# Tuning a minibinder against an Hsp90 activator homologue domain

Our target is an Activator of Hsp90 ATPase homologue 1/2-like C-terminal domain-containing protein from the Terrabacteria group: MAFPDRIERTVEIAHPPAKVWAALTTAEGLSAWFGNEAGIDLRPGGSAWMKWEGGHTADMRVERVEEPTVFGFTWRMAELPEDDPRRTYVEFTLEPVSTGTRLTVVETGFAQLTDEVHRKEYDGHTEGWARELGELVDHLDAAA

We start with this 63-residue minibinder: QPLFTREDILELMEEYDSPYFRERLEEYLEAMDSGDPDSPAAGAFSFPFILSMMRRFLRRKAR

Modelled complex:
Amino acid sequence: MAFPDRIERTVEIAHPPAKVWAALTTAEGLSAWFGNEAGIDLRPGGSAWMKWEGGHTADMRVERVEEPTVFGFTWRMAELPEDDPRRTYVEFTLEPVSTGTRLTVVETGFAQLTDEVHRKEYDGHTEGWARELGELVDHLDAAA
Amino acid sequence: QPLFTREDILELMEEYDSPYFRERLEEYLEAMDSGDPDSPAAGAFSFPFILSMMRRFLRRKAR
Repeated sequence: MAFPDRIERTVEIAHPPAKVWAALTTAEGLSAWFGNEAGIDLRPGGSAWMKWEGGHTADMRVERVEEPTVFGFTWRMAELPEDDPRRTYVEFTLEPVSTGTRLTVVETGFAQLTDEVHRKEYDGHTEGWARELGELVDHLDAAA
Repeated sequence: QPLFTREDILELMEEYDSPYFRERLEEYLEAMDSGDPDSPAAGAFSFPFILSMMRRFLRRKAR
């Protein structure tokens, strides 16, 4: 019954919003820190994807594009059967600050799940965003 | 031909002291021990955050 719906995590990045934006919204950016290969049709309703070793993929639908401040997409949850239509919504918000960019990720939709499936997805995405935002920061700092 | 050996999985578990990642990696070991590539545990590696962790490990190993 009380299954949290929402994950939120904020990081400070010592790089301008346009640079952070490109890392999130281009094939080159996504494939530098998250996937091995990526593609994106950066418009509302566009398709995006990432691929990894072993033929594994993540497929995304672009929902919101307000360059360079808001990027949102939906994707499926891995614990669900392939034909399950349930998706979560991920939204990145980029706020310019004096030292660079404040990046916030919010993912919603986990209340569609219950019990063990909720725990696996929610806990997994909670730790996943914490780790992957760190990788994004490291990537941008190294590419400076 | 498996993407990971048992030794790779044990190394990942030691490197990433995370309850979530540990649980997923243990599921992978169980699938390896069962010999059933279609087991539900074998599908645990379709999770993007796990795949991203594995990408970093594989790139480091290939150097």

The site combines an aromatic patch, including the target's Phe34, Trp52 and Trp75, with a charged helix bearing Lys120, Glu127 and Arg131. The binder's fourth helix covers the patch, and its second lies against the charged helix. Every structure and binding verdict here is computed, not measured.

## 1. Phe49 to Leu

We begin in the binder's fourth helix, where Phe49 nestles among the target's Phe34, Trp75, His125, Gly128, Trp129 and Glu132. With Leu, predicted affinity is far lower. No reliable binding arrangement emerges, perhaps because Leu cannot fill this aromatic pocket as a flat ring does.

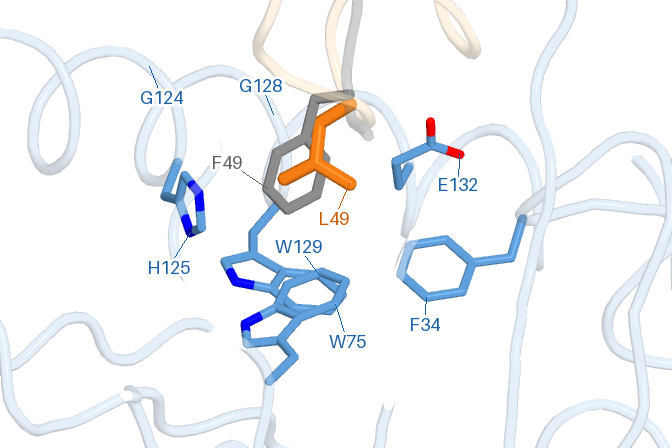
Phe49 to Leu near the target's Phe34, Trp75 and Trp129, with the old side chain gray, the new one orange and target residues blue. In every panel, a dashed line is a polar contact in that particular model; a bond that most other predictions lack is treated as absent in the text.

## 2. Arg55 to Lys

Further along, Arg55 hydrogen-bonds to the target's backbone at Ser31, Ala32 and Gly35. Predicted binding with Lys is essentially unchanged, so we keep Arg. Lys retains only the Gly35 bond but still lies against the target's Asn36 and Trp52, suggesting that a long, positive side chain suffices.

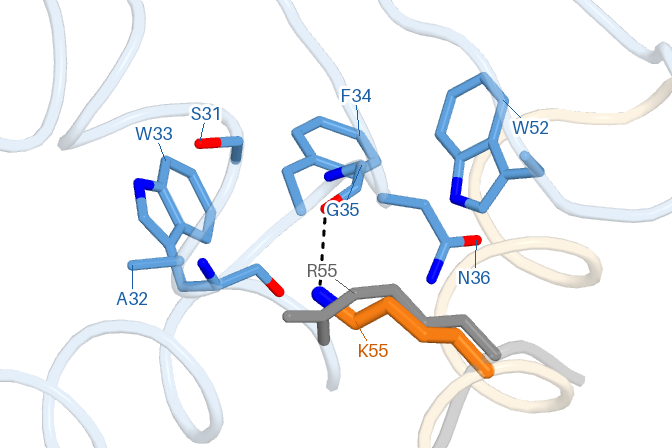
Arg55 to Lys beside the target's Ser31, Ala32, Gly35 and Trp52.

## 3. Ser46 to Ala

Ser46, in the binder's third helix, just grazes the target's His56 and Ala78. Ala is predicted to boost binding, and this mutant becomes the running best. The contacts stay the same and offer no explanation, though Ala's greater liking for helices may help.

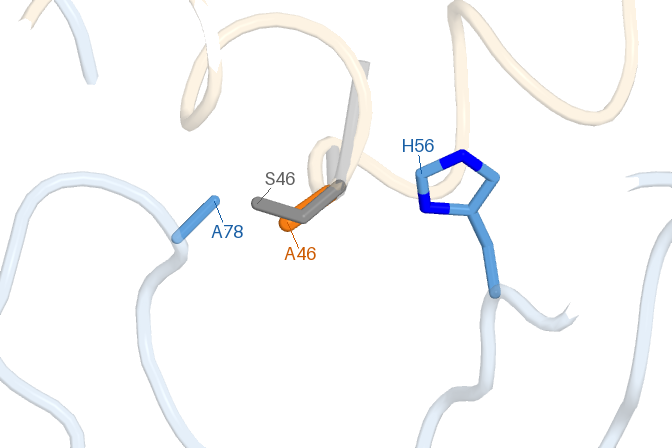
Ser46 to Ala near the target's His56 and Ala78.

## 4. Phe49 to Tyr and Ser52 to Tyr

Now we change both Phe49, in the pocket, and Ser52, which hydrogen-bonds to the target's Glu132 and Phe34 backbone. Predicted binding is sharply reduced. The mutant cannot be placed with confidence. Crowding is plausible, but this pair alone cannot tell us which substitution is responsible.

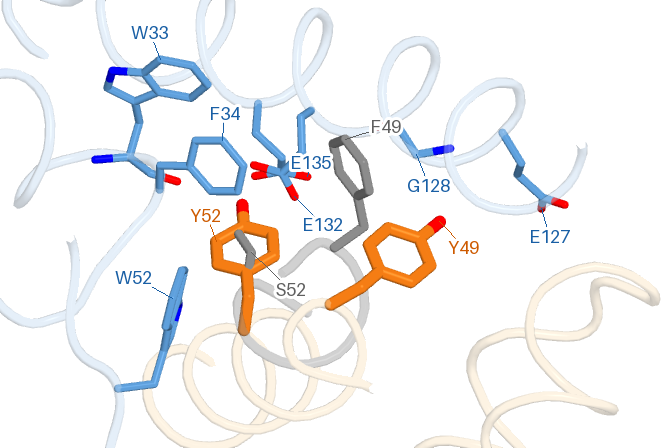
Phe49 to Tyr and Ser52 to Tyr, laid onto the earlier design's pose, near the target's Phe34, Trp52 and Glu132.

## 5. Ser18 to Tyr

Ser18, in the loop before the binder's second helix, touches the target's Glu127. Tyr leaves predicted affinity about level, and Ser stays. The ring also reaches the target's Arg131, but the binder's Glu27 loses its salt bridge to Lys120, so gains and losses may cancel.

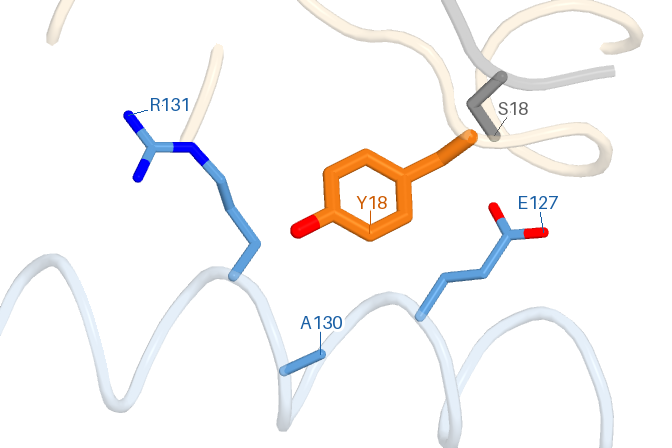
Ser18 to Tyr beside the target's Glu127 and Arg131.

## 6. Leu51 to Phe

Back in the fourth helix, Leu51 rests against the target's Trp52 and His56. Phe is predicted to diminish binding severely. There is no trustworthy complex to inspect, but a broad, rigid ring may simply not fit here.

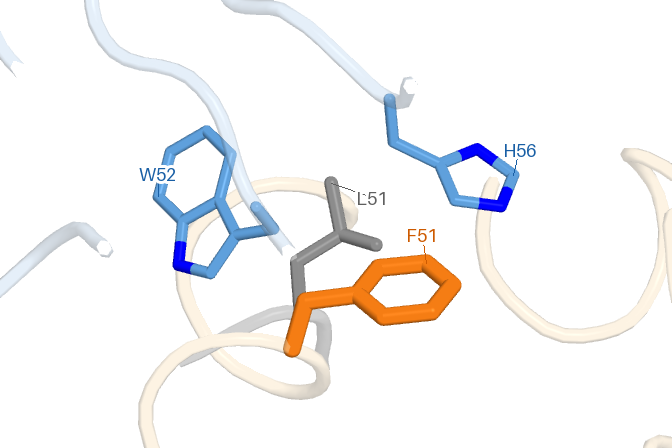
Leu51 to Phe next to the target's Trp52 and His56.

## 7. Phe49 to Ile

What if Ile takes Phe49's place against the target's Phe34, Trp75 and Trp129? Predicted affinity is much lower, and the binder's position becomes uncertain. As with Leu, being hydrophobic seems insufficient without the ring's shape.

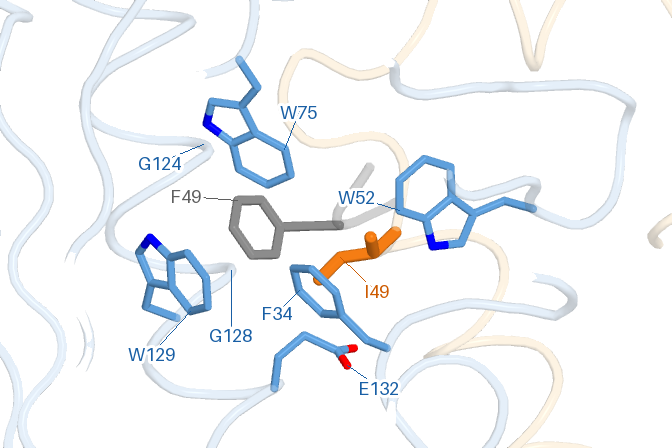
Phe49 to Ile among the target's Phe34, Trp75 and Trp129.

## 8. Tyr20 to Ala

Tyr20, in the second helix, lies against the target's Lys120 and Gly124 and hydrogen-bonds to the Lys120 backbone. With Ala, predicted binding is improved, giving a new running best. Ala touches the target's Asp123, the binder's Phe21 reaches Gly128, and its Arg24 takes over the backbone bond. Removing bulk probably lets the helix settle closer.

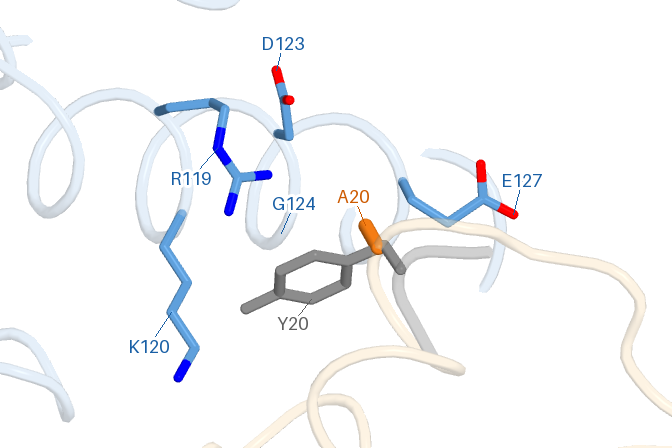
Tyr20 to Ala near the target's Lys120, Asp123 and Gly124.

## 9. Phe49 to Val and Leu58 to Tyr

Here we replace the pocket residue Phe49 together with Leu58, which touches the target's Glu53 from the same helix. Predicted affinity is far below the running best, with no dependable placement. Val would likely underfill the pocket, though we cannot separate its effect from that of Tyr58.

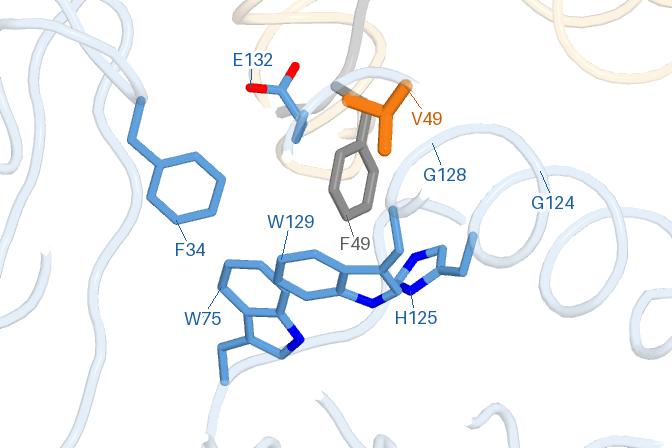
Phe49 to Val among the target's Phe34, Trp75 and Trp129.

## 10. Ser18 to Gly and Ala62 to Arg

Ser18 leans on the target's Glu127, while Ala62, near the binder's C-terminus, makes no lasting contact. The pair is predicted to boost binding, and both substitutions join the running best.

Arg62 forms a salt bridge with the target's Glu53. Gly18 makes little contact itself, but the backbones of the binder's Ala20 and Phe21 now hydrogen-bond to Glu127, whose negative charge suits the start of a helix. Either substitution could carry the gain, and similar bonds appeared with Tyr18 without a net benefit.

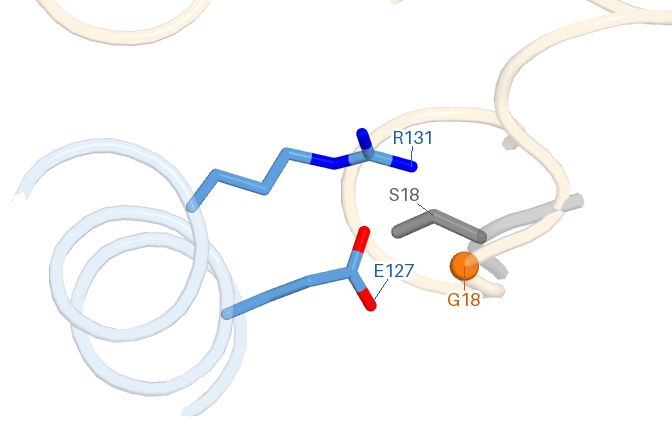
Ser18 to Gly beside the target's Glu127 and Arg131.

## 11. Phe49 to Tyr

This time Tyr alone replaces Phe49, beside the target's His125, Gly128 and Trp129. Predicted binding is greatly reduced, and no convincing complex forms. The pocket apparently cannot accommodate an added hydroxyl, which could also account for mutant 4.

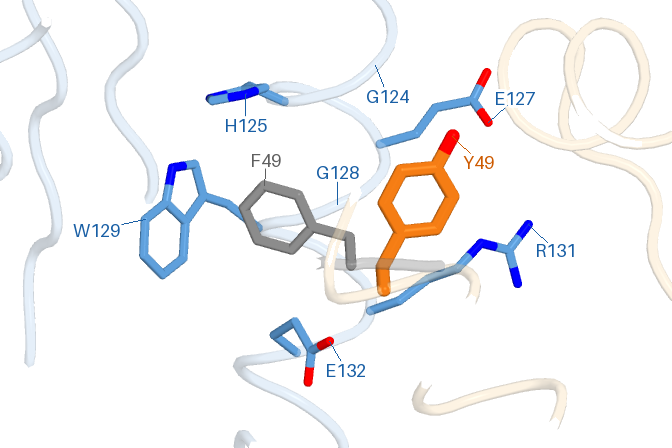
Phe49 to Tyr near the target's His125, Gly128, Trp129 and Glu132.

## 12. Tyr16 to Glu and Phe21 to Leu

The binder's loop residue Tyr16 touches the target's Arg131, and Phe21 covers Glu127, Gly128 and Arg131. Predicted affinity is higher for this mutant, our new running best.

Glu16 makes a salt bridge with Arg131, despite the like charge of Glu127 nearby, and Leu21 preserves the ring's contacts. The binder's Tyr28 also gains a hydrogen bond to the target's His56, and its Met53 meets Arg131. The charge pairing is an appealing explanation, but neither substitution is tested alone.

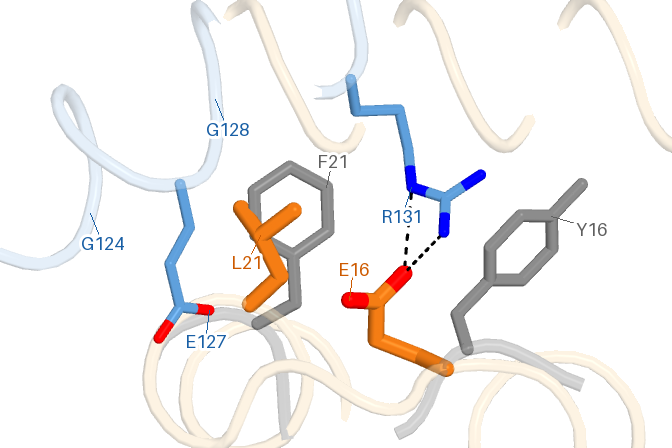
Tyr16 to Glu and Phe21 to Leu near the target's Glu127, Gly128 and Arg131.

## 13. Phe45 to Tyr and Ser52 to Ala

Phe45, in the third helix, lies against the target's His56 and bonds to it through the backbone. Ser52 hydrogen-bonds to the target's Phe34, Glu132 and Glu135. Predicted binding hardly moves, and neither substitution is kept.

Tyr45 preserves the His56 contacts, while Ala52 still touches Phe34 but loses the hydrogen bonds. A salt bridge from the binder's Arg56 to Glu132 may compensate.

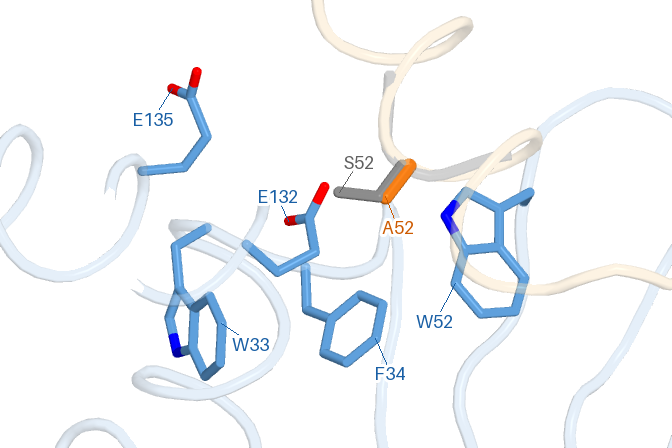
Ser52 to Ala beside the target's Phe34, Glu132 and Glu135.

## 14. Ala20 to Gly and Ala46 to Tyr

Ala20 touches the target's Asp123 and Glu127, and Ala46 now sits against Ala78. These substitutions are predicted to diminish binding drastically, leaving no credible arrangement. Gly may loosen the second helix, Tyr may crowd the target, or both.

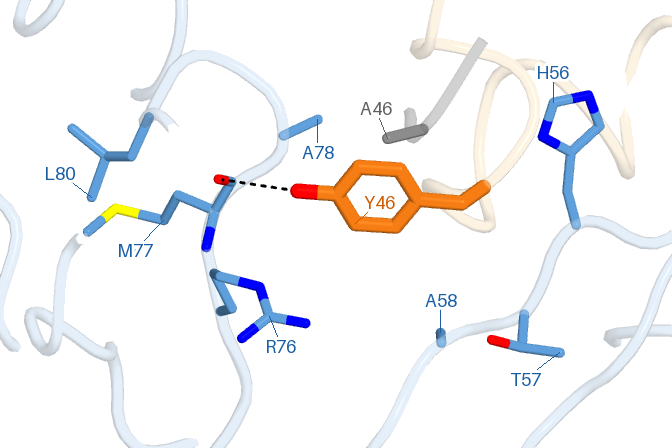
Ala46 to Tyr near the target's His56, Met77 and Ala78.

## 15. Leu21 to Ala and Gly43 to Pro

Leu21 spans the target's Glu127, Gly128 and Arg131, while Gly43, in the third helix, brushes Ala78 and Glu79. Predicted affinity is lower. Ala21 keeps only the backbone bond to Glu127, and Pro43 has no stable contact. Lost packing could explain this, as could proline disturbing its helix.

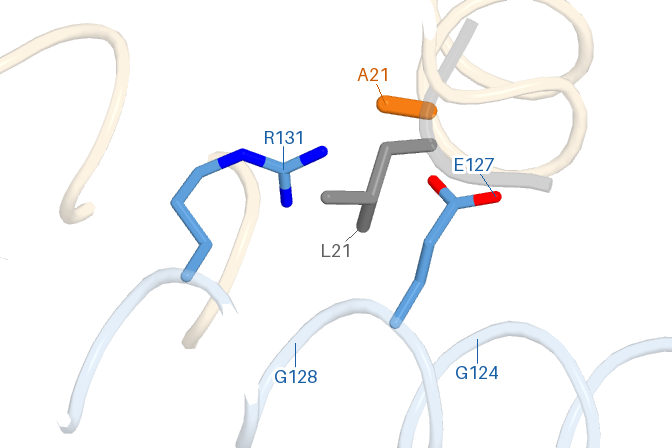
Leu21 to Ala beside the target's Glu127, Gly128 and Arg131.

## 16. Arg24 to Glu and Glu27 to Gln

On the second helix, Arg24 forms salt bridges with the target's Glu79 and Glu121, and Glu27 with Lys120. Predicted binding is reduced for this mutant. Glu24 faces the like charge of Glu79, and Gln27 offers Lys120 only a hydrogen bond. Poorer charge matching is the likely cause, though we cannot divide it between them.

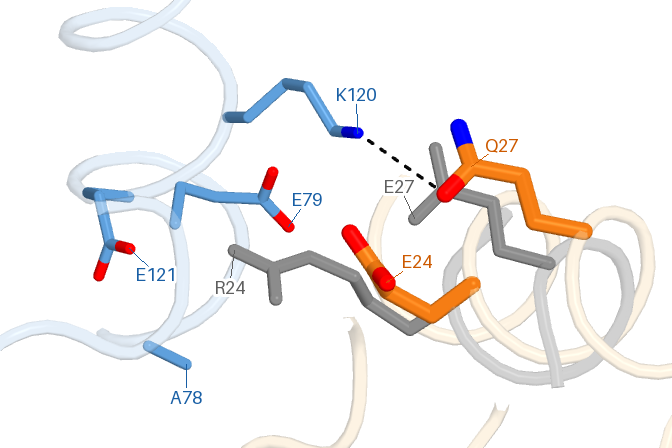
Arg24 to Glu and Glu27 to Gln near the target's Glu79, Lys120 and Glu121.

## What this target wants

The best design overall is mutant 12, with far higher predicted affinity than the start and a confidently modelled interface. It carries Tyr16 to Glu, Ser18 to Gly, Tyr20 to Ala, Phe21 to Leu, Ser46 to Ala and Ala62 to Arg.

Its sequence is: QPLFTREDILELMEEEDGPALRERLEEYLEAMDSGDPDSPAAGAFAFPFILSMMRRFLRRKRR

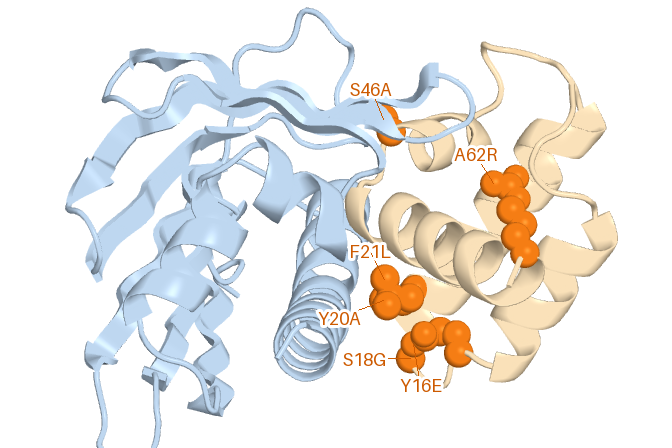
The final complex, with the target pale blue, the binder pale orange and side chains that differ from the start as orange spheres.

Above all, the predictions favor Phe at binder position 49, flanked on the aromatic patch by Pro48 and Leu51. They favor Ala at 20 and 46, and appear to prefer a sizeable hydrophobic residue at 21. Position 55 accepts Arg or Lys, and Ala52 is tolerated alongside Tyr45.

Around this core, the favored designs match charges, although these positions were only changed in pairs. The binder's Glu16 meets the target's Arg131, Arg24 meets Glu79 and Glu121, Glu27 meets Lys120, and Arg62 meets Glu53.

The predictions argue against Leu, Ile or Tyr at 49 and Phe at 51. More tentatively, they advise avoiding bulk at 46 and 52, and a negative charge at 24.